# Side-chain swaps in a nanobody against an MmcQ-like protein

Target, an MmcQ-like protein from Deinococcaceae (possibly one domain of it): MQSVTELRAACAVLPQTQETFPFDASTLVFKAGGKMYALTDIHGDPLTVSLKVQPEYGQELRAAYPAIQPSYHLNKRHWVTLILDGSVPDPLVNELLTGSHALVIRGLTRSAREELGL

Starting nanobody, numbered sequentially along the chain: EVQLVESGGGVVQPGGSLRLSCAASGFTYDLIFSYWYRQAAGIERELIASITLFGRTKYADSVKGRFTISRDNSENTMYLQMNSLRAEDTGLYYCVKGYLIDVDTVEFIDVWGQGTLVTVSS

Co-folded model of the target and the binder:
């Protein structure tokens, strides 16, 4: 996964995904249930994506992959930035997207999850 | 509460250079954007330079190639390097920082500095 088109497609299959541009025309935020789970610059070259992670797993990922870095100006314990240059295997990228979405969904109220069919 | 303080303004001859600084103090949230605006007398504020949380910069055509925005995360300071200054660059220069106050819902606020005066005259 190395393009905005591939990233958008991978996120679109996740339940209740909404694309938003809350800051400017180039900063794409993926939300589920009103909460951000992924963040990218659509003009980035190489493309990057910032994802929510469990802090301990984030530490392991950053140690194992040079292309997985602490997120700039985000809570570094709970967020990592993936450089989508092909060095992070696609199965891991998809696992991390799904994991970020799941963390956000778990943070919703039970009433909100039920209303959204989650 | 976050406060921004600009410095580095002054009087300079055409063709000269200045470096503006913008330092943040107080409680800070996650920073998402840093901007420089300028305002000449009797004119609306102009966005002249920005840097995103991804490090990507943008410039108004009027300053492109002459001005450079940068930041130092360890000191929470933003800079504007101004080269080849012209009389039309005279004005009050403001730094602005956009902060996330809620990362989950993507709520943010803009914080403005007080301004630093740049005068370009012979």
């Amino acid at each position: 996964m190395q393009s905005v088109t591939e990233l958008r497609a991978a996120c679109a299959v996740l339940p209740q995904t909404q694309e938003t541009f809350p800051f400017d025309a180039s900063t794409l935020v993926f939300k589920a249930g009103g909460k951000m789970y992924a963040l990218t610059d659509i003009h980035g070259d190489p493309l990057t994506v910032s994802l929510k992670v469990q802090p301990e797993y984030g530490q392991e990922l950053r140690a194992a992959y040079p292309a997985i870095q602490p997120s700039y100006h985000l809570n570094k314990r709970h967020w990592v930035t993936l450089i989508l240059d092909g060095s992070v295997p696609d199965p891991l990228v998809n696992e991390l997207l799904t994991g970020s979405h799941a963390l956000v969904i778990r943070g919703l109220t039970r009433s909100a999850r039920e209303e959204l069919g989650l | 509460e976050v406060q921004l303080v600009e410095s580095g303004g002054g009087v300079v001859q055409p063709g000269g250079s200045l470096r503006l600084s913008c330092a943040a103090s107080g409680f800070t949230y996650d920073l998402i954007f840093s901007y420089w605006y300028r305002q000449a007398a009797g004119i609306e504020r102009e966005l002249i330079a920005s840097i995103t949380l991804f490090g990507r910069t943008k410039y108004a055509d009027s300053v492109k190639g002459r001005f450079t925005i940068s930041r130092d995360n360890s000191e929470n300071t933003m800079y504007l390097q101004m080269n080849s200054l012209r009389a039309e660059d005279t004005g009050l220069y403001y730094c602005v920082k956009g902060y996330l106050i809620d990362v989950d819902t993507v709520e943010f606020i803009d914080v403005w500095g007080q301004g630093t005066l740049v005068t370009v005259s012979s």

All structures and binding effects here are model predictions, so experiments might show something different.

## Mutant 1

Q: What's the verdict on swapping the binder's phenylalanine 33 to tryptophan, phenylalanine 54 to leucine and phenylalanine 108 to leucine?

A: Unfavourable, with much weaker predicted binding than the starting design. Originally, Phe33 and Phe108 both rest against the target's Phe23, while Phe54 lies across the target's Thr27, Leu39, Thr40 and Asp41. The mutant has no reliable modelled placement, and the blame cannot be divided among its swaps.

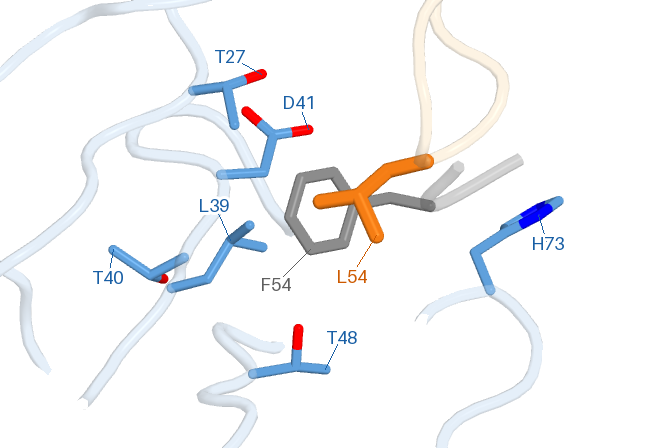
Phenylalanine 54 to leucine, with the old side chain in gray, the new in orange, and target residues including Thr27, Leu39, Thr40 and Asp41 in blue. Only one of the repeated predictions is pictured each time, with dashes for its possible hydrogen bonds; some don't hold up in repeat predictions, and the text doesn't count them.

## Mutant 2

Q: Does phenylalanine 54 to lysine make the nanobody bind better?

A: No, it is predicted to bind far worse, and no dependable bound arrangement emerges. Lysine might seem a partner for the target's Asp41, but a flexible, charged chain probably cannot replace a flat ring lying across this strand surface.

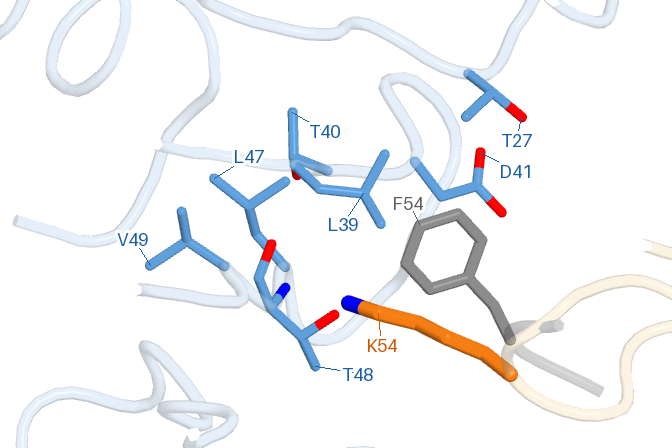
Phenylalanine 54 to lysine, overlaid on the earlier pose near target Thr27, Leu39, Thr40 and Asp41.

## Mutant 3

Q: Is swapping the binder's valine 106 to tryptophan affinity-enhancing, affinity-reducing or affinity-neutral?

A: Affinity-reducing, in the prediction. Val106, in the CDR3 loop, sits among the target's Pro22, Phe23, Lys31 and Met36. The mutant cannot be placed with confidence, but a plausible reading is that tryptophan's double ring needs more room than this spot offers.

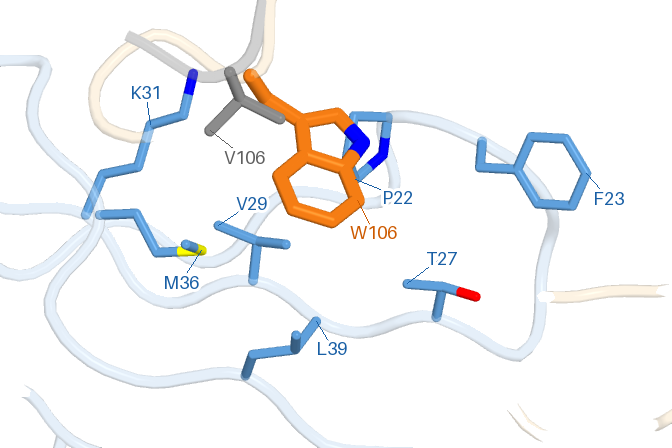
Valine 106 to tryptophan beside target Pro22, Phe23, Lys31 and Met36.

## Mutant 4

Q: Better, worse or tie: the binder with leucine 53 to valine, valine 106 to glutamate and phenylalanine 108 to isoleucine?

A: Worse, by a large predicted margin. Before the swaps, Leu53 touches the target's Leu39, and Val106 and Phe108 share its Phe23. The new contacts are uncertain. Putting a charge among mostly nonpolar neighbours may be costly, though either of the shortened side chains could also matter.

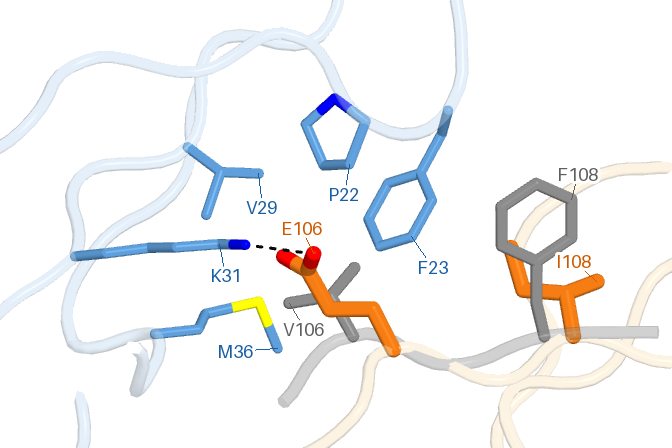
Valine 106 to glutamate and phenylalanine 108 to isoleucine near target Pro22, Phe23, Lys31 and Met36.

## Mutant 5

Q: If we swap valine 106 to glycine, should we expect the binder to improve?

A: Yes, improvement is expected, and this becomes the current lead. Of valine's target partners, glycine only grazes Phe23 and Met36. Elsewhere, the binder's Asp30 loses its hydrogen bond to the target's Asn75 backbone, and its Phe33 and Val103 ease away from target Asp24 and Trp79, respectively. Lost contacts do not explain a gain. Perhaps glycine relieves crowding or lets CDR3 bend more comfortably, which would fit the poor showing of larger residues here.

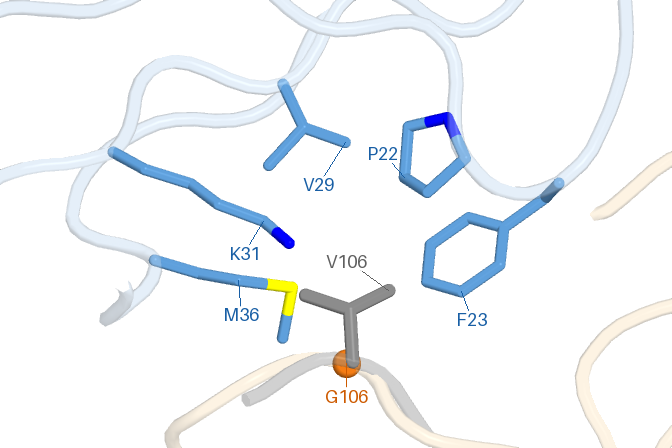
Valine 106 to glycine beside target Pro22, Phe23, Lys31 and Met36.

## Mutant 6

Q: What's the verdict on arginine 56 to asparagine in the binder's CDR2?

A: Unfavourable, with weaker modelled binding than the current lead. Arg56 forms a salt bridge with the target's Asp41 and leans on its His43. Asparagine offers only a hydrogen bond to Asp41, and the binder's Asp104 also loses contact with target Lys35. The shorter, neutral side chain probably lacks the charge and reach this site favours.

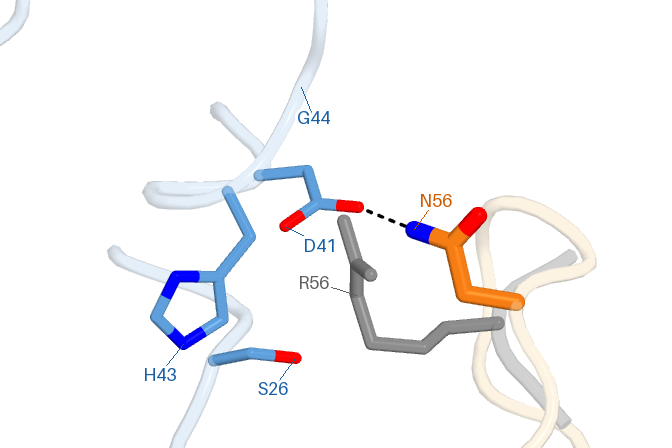
Arginine 56 to asparagine near target Ser26, Asp41 and His43.

## Mutant 7

Q: Does the nanobody bind better with aspartate 30 to serine, phenylalanine 33 to asparagine and phenylalanine 108 to histidine?

A: Yes, predicted binding goes up, and all three swaps join Gly106 in the current lead. In CDR1, Ser30 hydrogen-bonds to the backbone of the target's His73, a residue that aspartate merely touches. Asn33 trades packing against target Phe23 for hydrogen bonds to that residue's backbone and to neighbouring Asp24. His108 keeps a ring against Phe23. The new polar bonds may account for the gain, but no swap is tested alone.

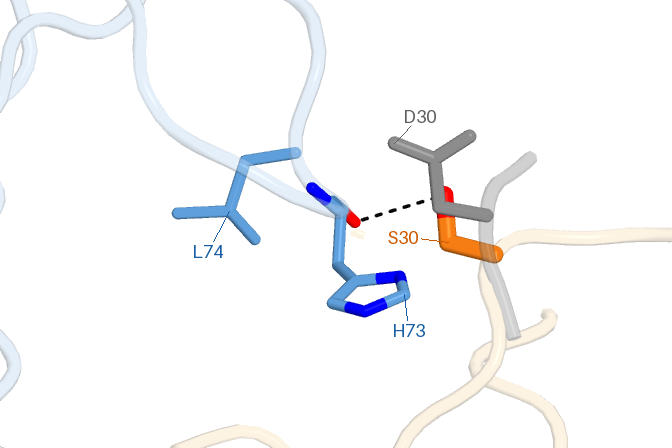
Aspartate 30 to serine beside target His73 and Leu74.

## Mutant 8

Q: Does swapping the binder's histidine 108 to glutamate enhance affinity, reduce it or leave it alone?

A: It reduces predicted affinity. Both side chains touch the target's Phe23, and the binder's Leu53 even gains a backbone hydrogen bond to target His73, so the contacts leave the decline unexplained. A ring may simply suit an aromatic neighbour better than a negative charge does.

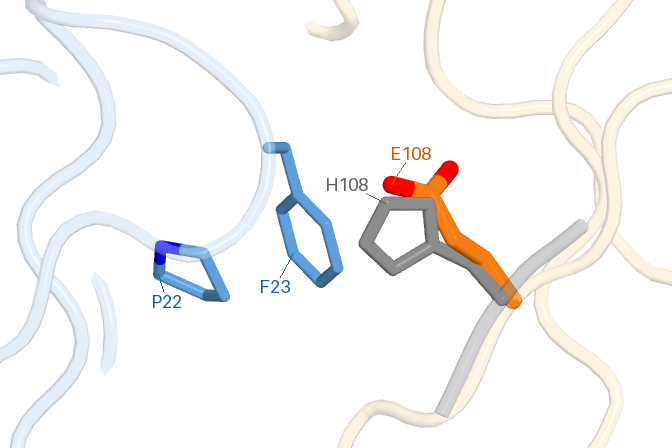
Histidine 108 to glutamate beside target Pro22 and Phe23.

## Mutant 9

Q: Which tag fits leucine 31 to aspartate in the binder: better, worse or tie?

A: Worse, and the computed drop is large. Leu31 only brushes the target's His73, yet the mutant has no trustworthy bound position. So light a contact hardly explains this. Leucine may help hold CDR1 in shape, a role a charged residue would fill poorly.

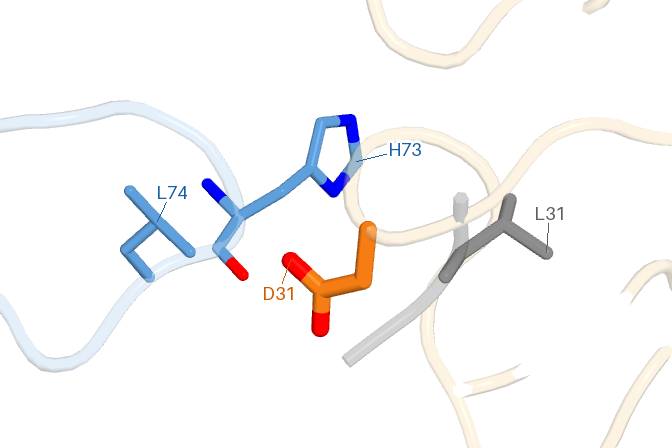
Leucine 31 to aspartate, overlaid on the earlier pose near target His73 and Leu74.

## Mutant 10

Q: Should we expect the binder to improve with isoleucine 32 to phenylalanine, arginine 56 to aspartate and valine 103 to leucine?

A: No, expect a steep decline. In the current lead, Ile32 meets target Phe23, Arg56 pairs with target Asp41, and Val103 skims target Met36, Leu74 and Trp79. How the mutant would sit is unclear. Turning a salt bridge into two neighbouring negative charges is a likely cost, though the bulkier swaps may contribute.

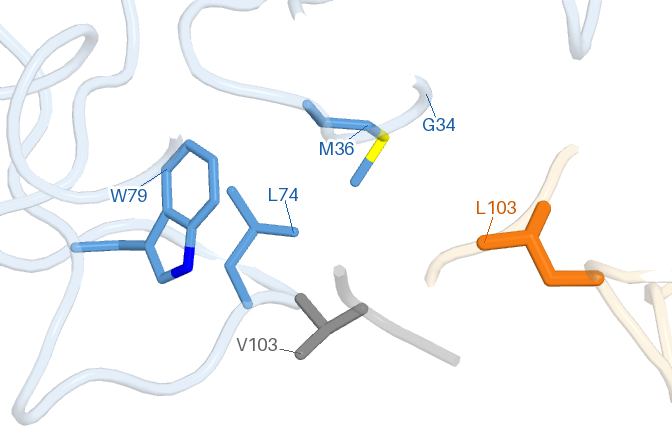
Valine 103 to leucine, overlaid on the earlier pose near target Met36, Leu74 and Trp79.

## Mutant 11

Q: What's the verdict on threonine 52 to asparagine, leucine 53 to methionine and phenylalanine 54 to tyrosine in the binder's CDR2?

A: Favourable: modelled binding improves, and all three are carried forward. Where Thr52 rests against the target's Asp24, Asn52 hydrogen-bonds to it and to target Ser26. Met53 stays against target His73 and adds a backbone hydrogen bond to it. Tyr54 preserves the ring's contacts with target Thr27, Thr40 and Asp41. Together the swaps seem to outweigh the loss of the bond between binder Asn33 and target Asp24.

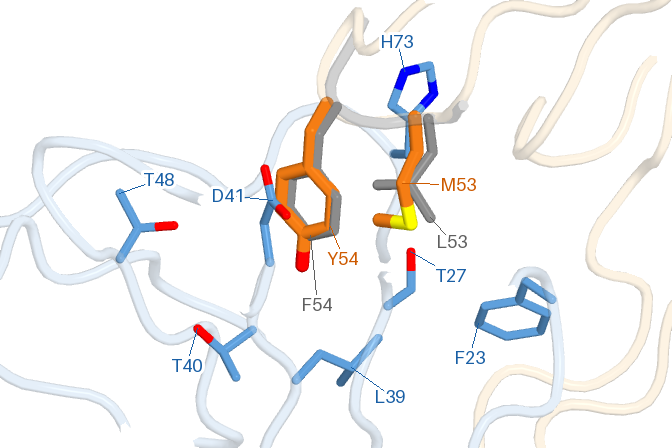
Phenylalanine 54 to tyrosine and leucine 53 to methionine near target Thr27, Thr40, Asp41 and His73.

## Mutant 12

Q: Does glycine 98 to methionine make the nanobody bind better?

A: Yes, computed binding goes up, and Met98 enters the current lead. Glycine at this CDR3 position makes no lasting target contact, whereas methionine reaches the target's Phe23. The binder's Thr105 also gains contact with target Lys35. The flexible, nonpolar chain probably fills spare space beside the Phe23 ring.

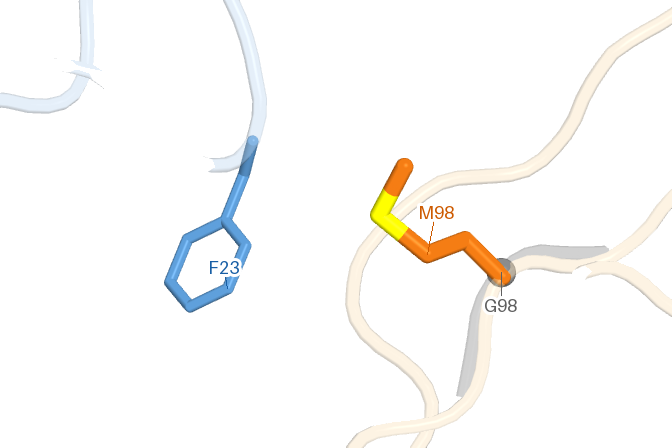
Glycine 98 to methionine beside target Phe23.

## Mutant 13

Q: How should we categorise the binder's methionine 98 to phenylalanine: affinity-enhancing, affinity-reducing or affinity-neutral?

A: Affinity-reducing, as modelled. Methionine's contact with target Phe23 disappears, and phenylalanine finds no consistent partner on the target. Being nonpolar is apparently not enough, since a rigid ring may be unable to follow the path that methionine takes.

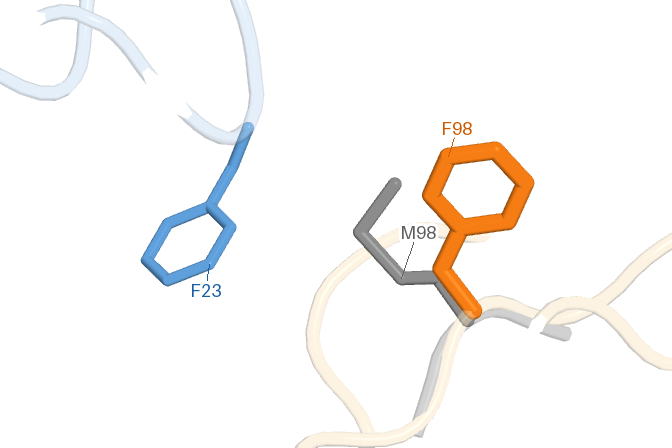
Methionine 98 to phenylalanine, shown with target Phe23.

## Mutant 14

Q: Better, worse or tie: the binder with tyrosine 54 to leucine?

A: Far worse, by prediction. Leucine still touches the target's Asp41 but gives up its Thr27 and Thr40, and binder Val103 loses target Trp79. New contacts from binder Met53 to target Leu39 and from binder His108 to the target's Pro22 backbone do not compensate. A branched side chain seems a poor substitute for a broad ring here.

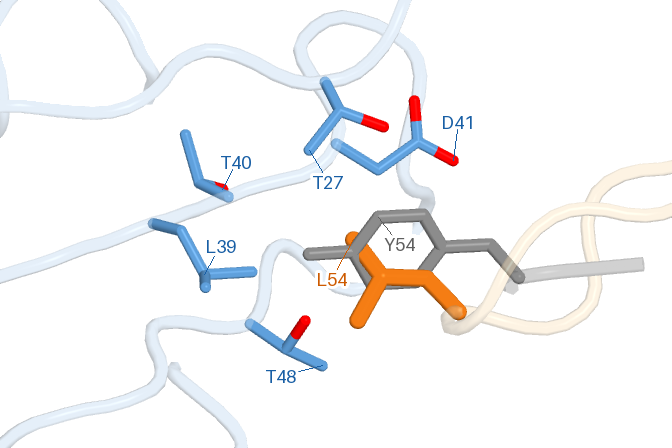
Tyrosine 54 to leucine near target Thr27, Leu39, Thr40 and Asp41.

## Mutant 15

Q: If we swap arginine 56 to phenylalanine, should we expect the binder to improve?

A: No, expect a decline. The ring lies against the target's Ser26 and His43, but arginine's salt bridge to target Asp41 and its hydrogen bond to the His43 backbone are gone. Packing alone appears unable to replace them.

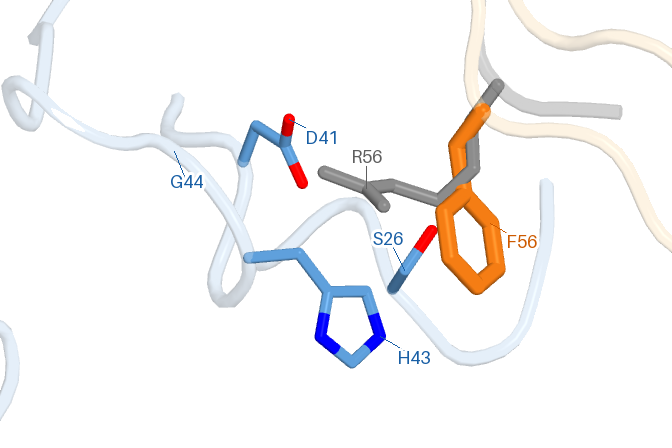
Arginine 56 to phenylalanine near target Ser26, Asp41 and His43.

## Mutant 16

Q: What's the verdict on the binder's arginine 56 to tyrosine?

A: Unfavourable, with weaker predicted binding. Tyrosine stays against the target's His43, but its hydroxyl replaces neither the backbone hydrogen bond there nor the salt bridge to target Asp41. Every replacement tried at this position removes the positive charge, which suggests that the charge matters.

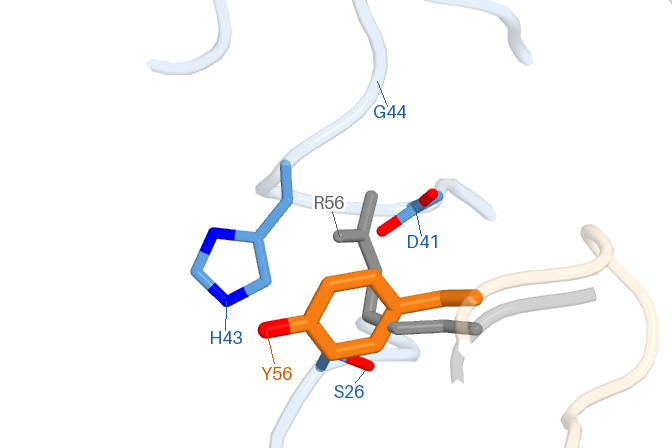
Arginine 56 to tyrosine near target Ser26, Asp41 and His43.

## Mutant 17

Q: Does tyrosine 54 to serine make the nanobody bind better?

A: No, it is predicted to bind worse. Serine touches and hydrogen-bonds to the target's Asp41 but loses its Thr27 and Thr40. The binder's Met53 and His108 gain the same contacts as in mutant 14. Serine's hydrogen bond may be why it costs less than leucine, although neither matches the ring.

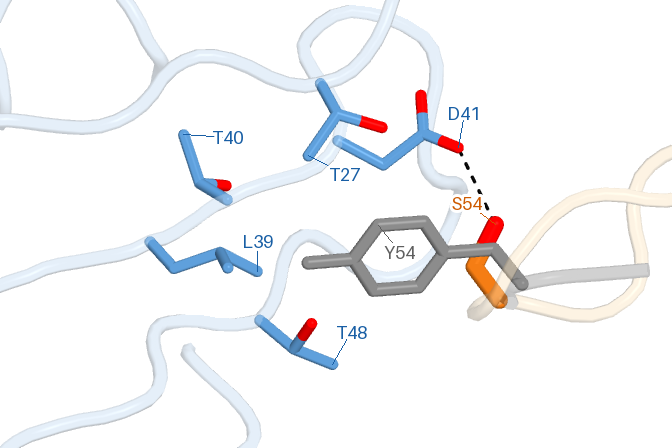
Tyrosine 54 to serine near target Thr27, Leu39, Thr40 and Asp41.

## The final design and what this target wants

The best design overall is mutant 12, predicted to bind far better than the start. It carries Ser30, Asn33, Asn52, Met53, Tyr54, Met98, Gly106 and His108.

Final sequence: EVQLVESGGGVVQPGGSLRLSCAASGFTYSLINSYWYRQAAGIERELIASINMYGRTKYADSVKGRFTISRDNSENTMYLQMNSLRAEDTGLYYCVKMYLIDVDTGEHIDVWGQGTLVTVSS

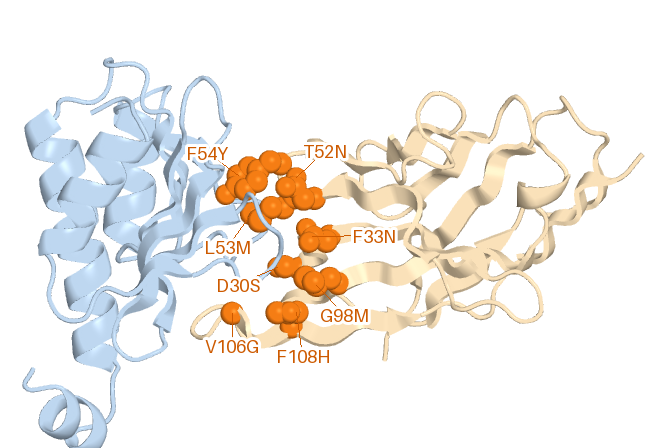
The whole final complex, with the target in pale blue, the binder in pale orange and the side chains that differ from the start as orange spheres.

The predictions favour surrounding the target's Phe23 with the binder's Ile32, Met98, Leu100 and His108, with a flexible nonpolar chain at 98 and a ring at 108. Near the target's Asp41, they favour an aromatic residue at binder position 54 and arginine at 56. At binder position 106, glycine does best of the residues tried.

Polar contacts complete the modelled interface. The binder's Ser30 and the backbones of Leu31 and Met53 bond to target His73, while its Asn33 and Asn52 bond to the target's Phe23 backbone and Asp24, respectively. The swaps among these arrive in groups, so their separate value is unknown. The binder's Asp104 and Thr105, never varied, tie CDR3 to target Met36, Lys52 and Lys31, and its Val103 rests on target Leu74 and Trp79.

In the binder, the predictions argue against losing the ring at 54 or the arginine at 56, adding bulk at 106, putting phenylalanine at 98, and placing an acidic side chain at 31 or 108.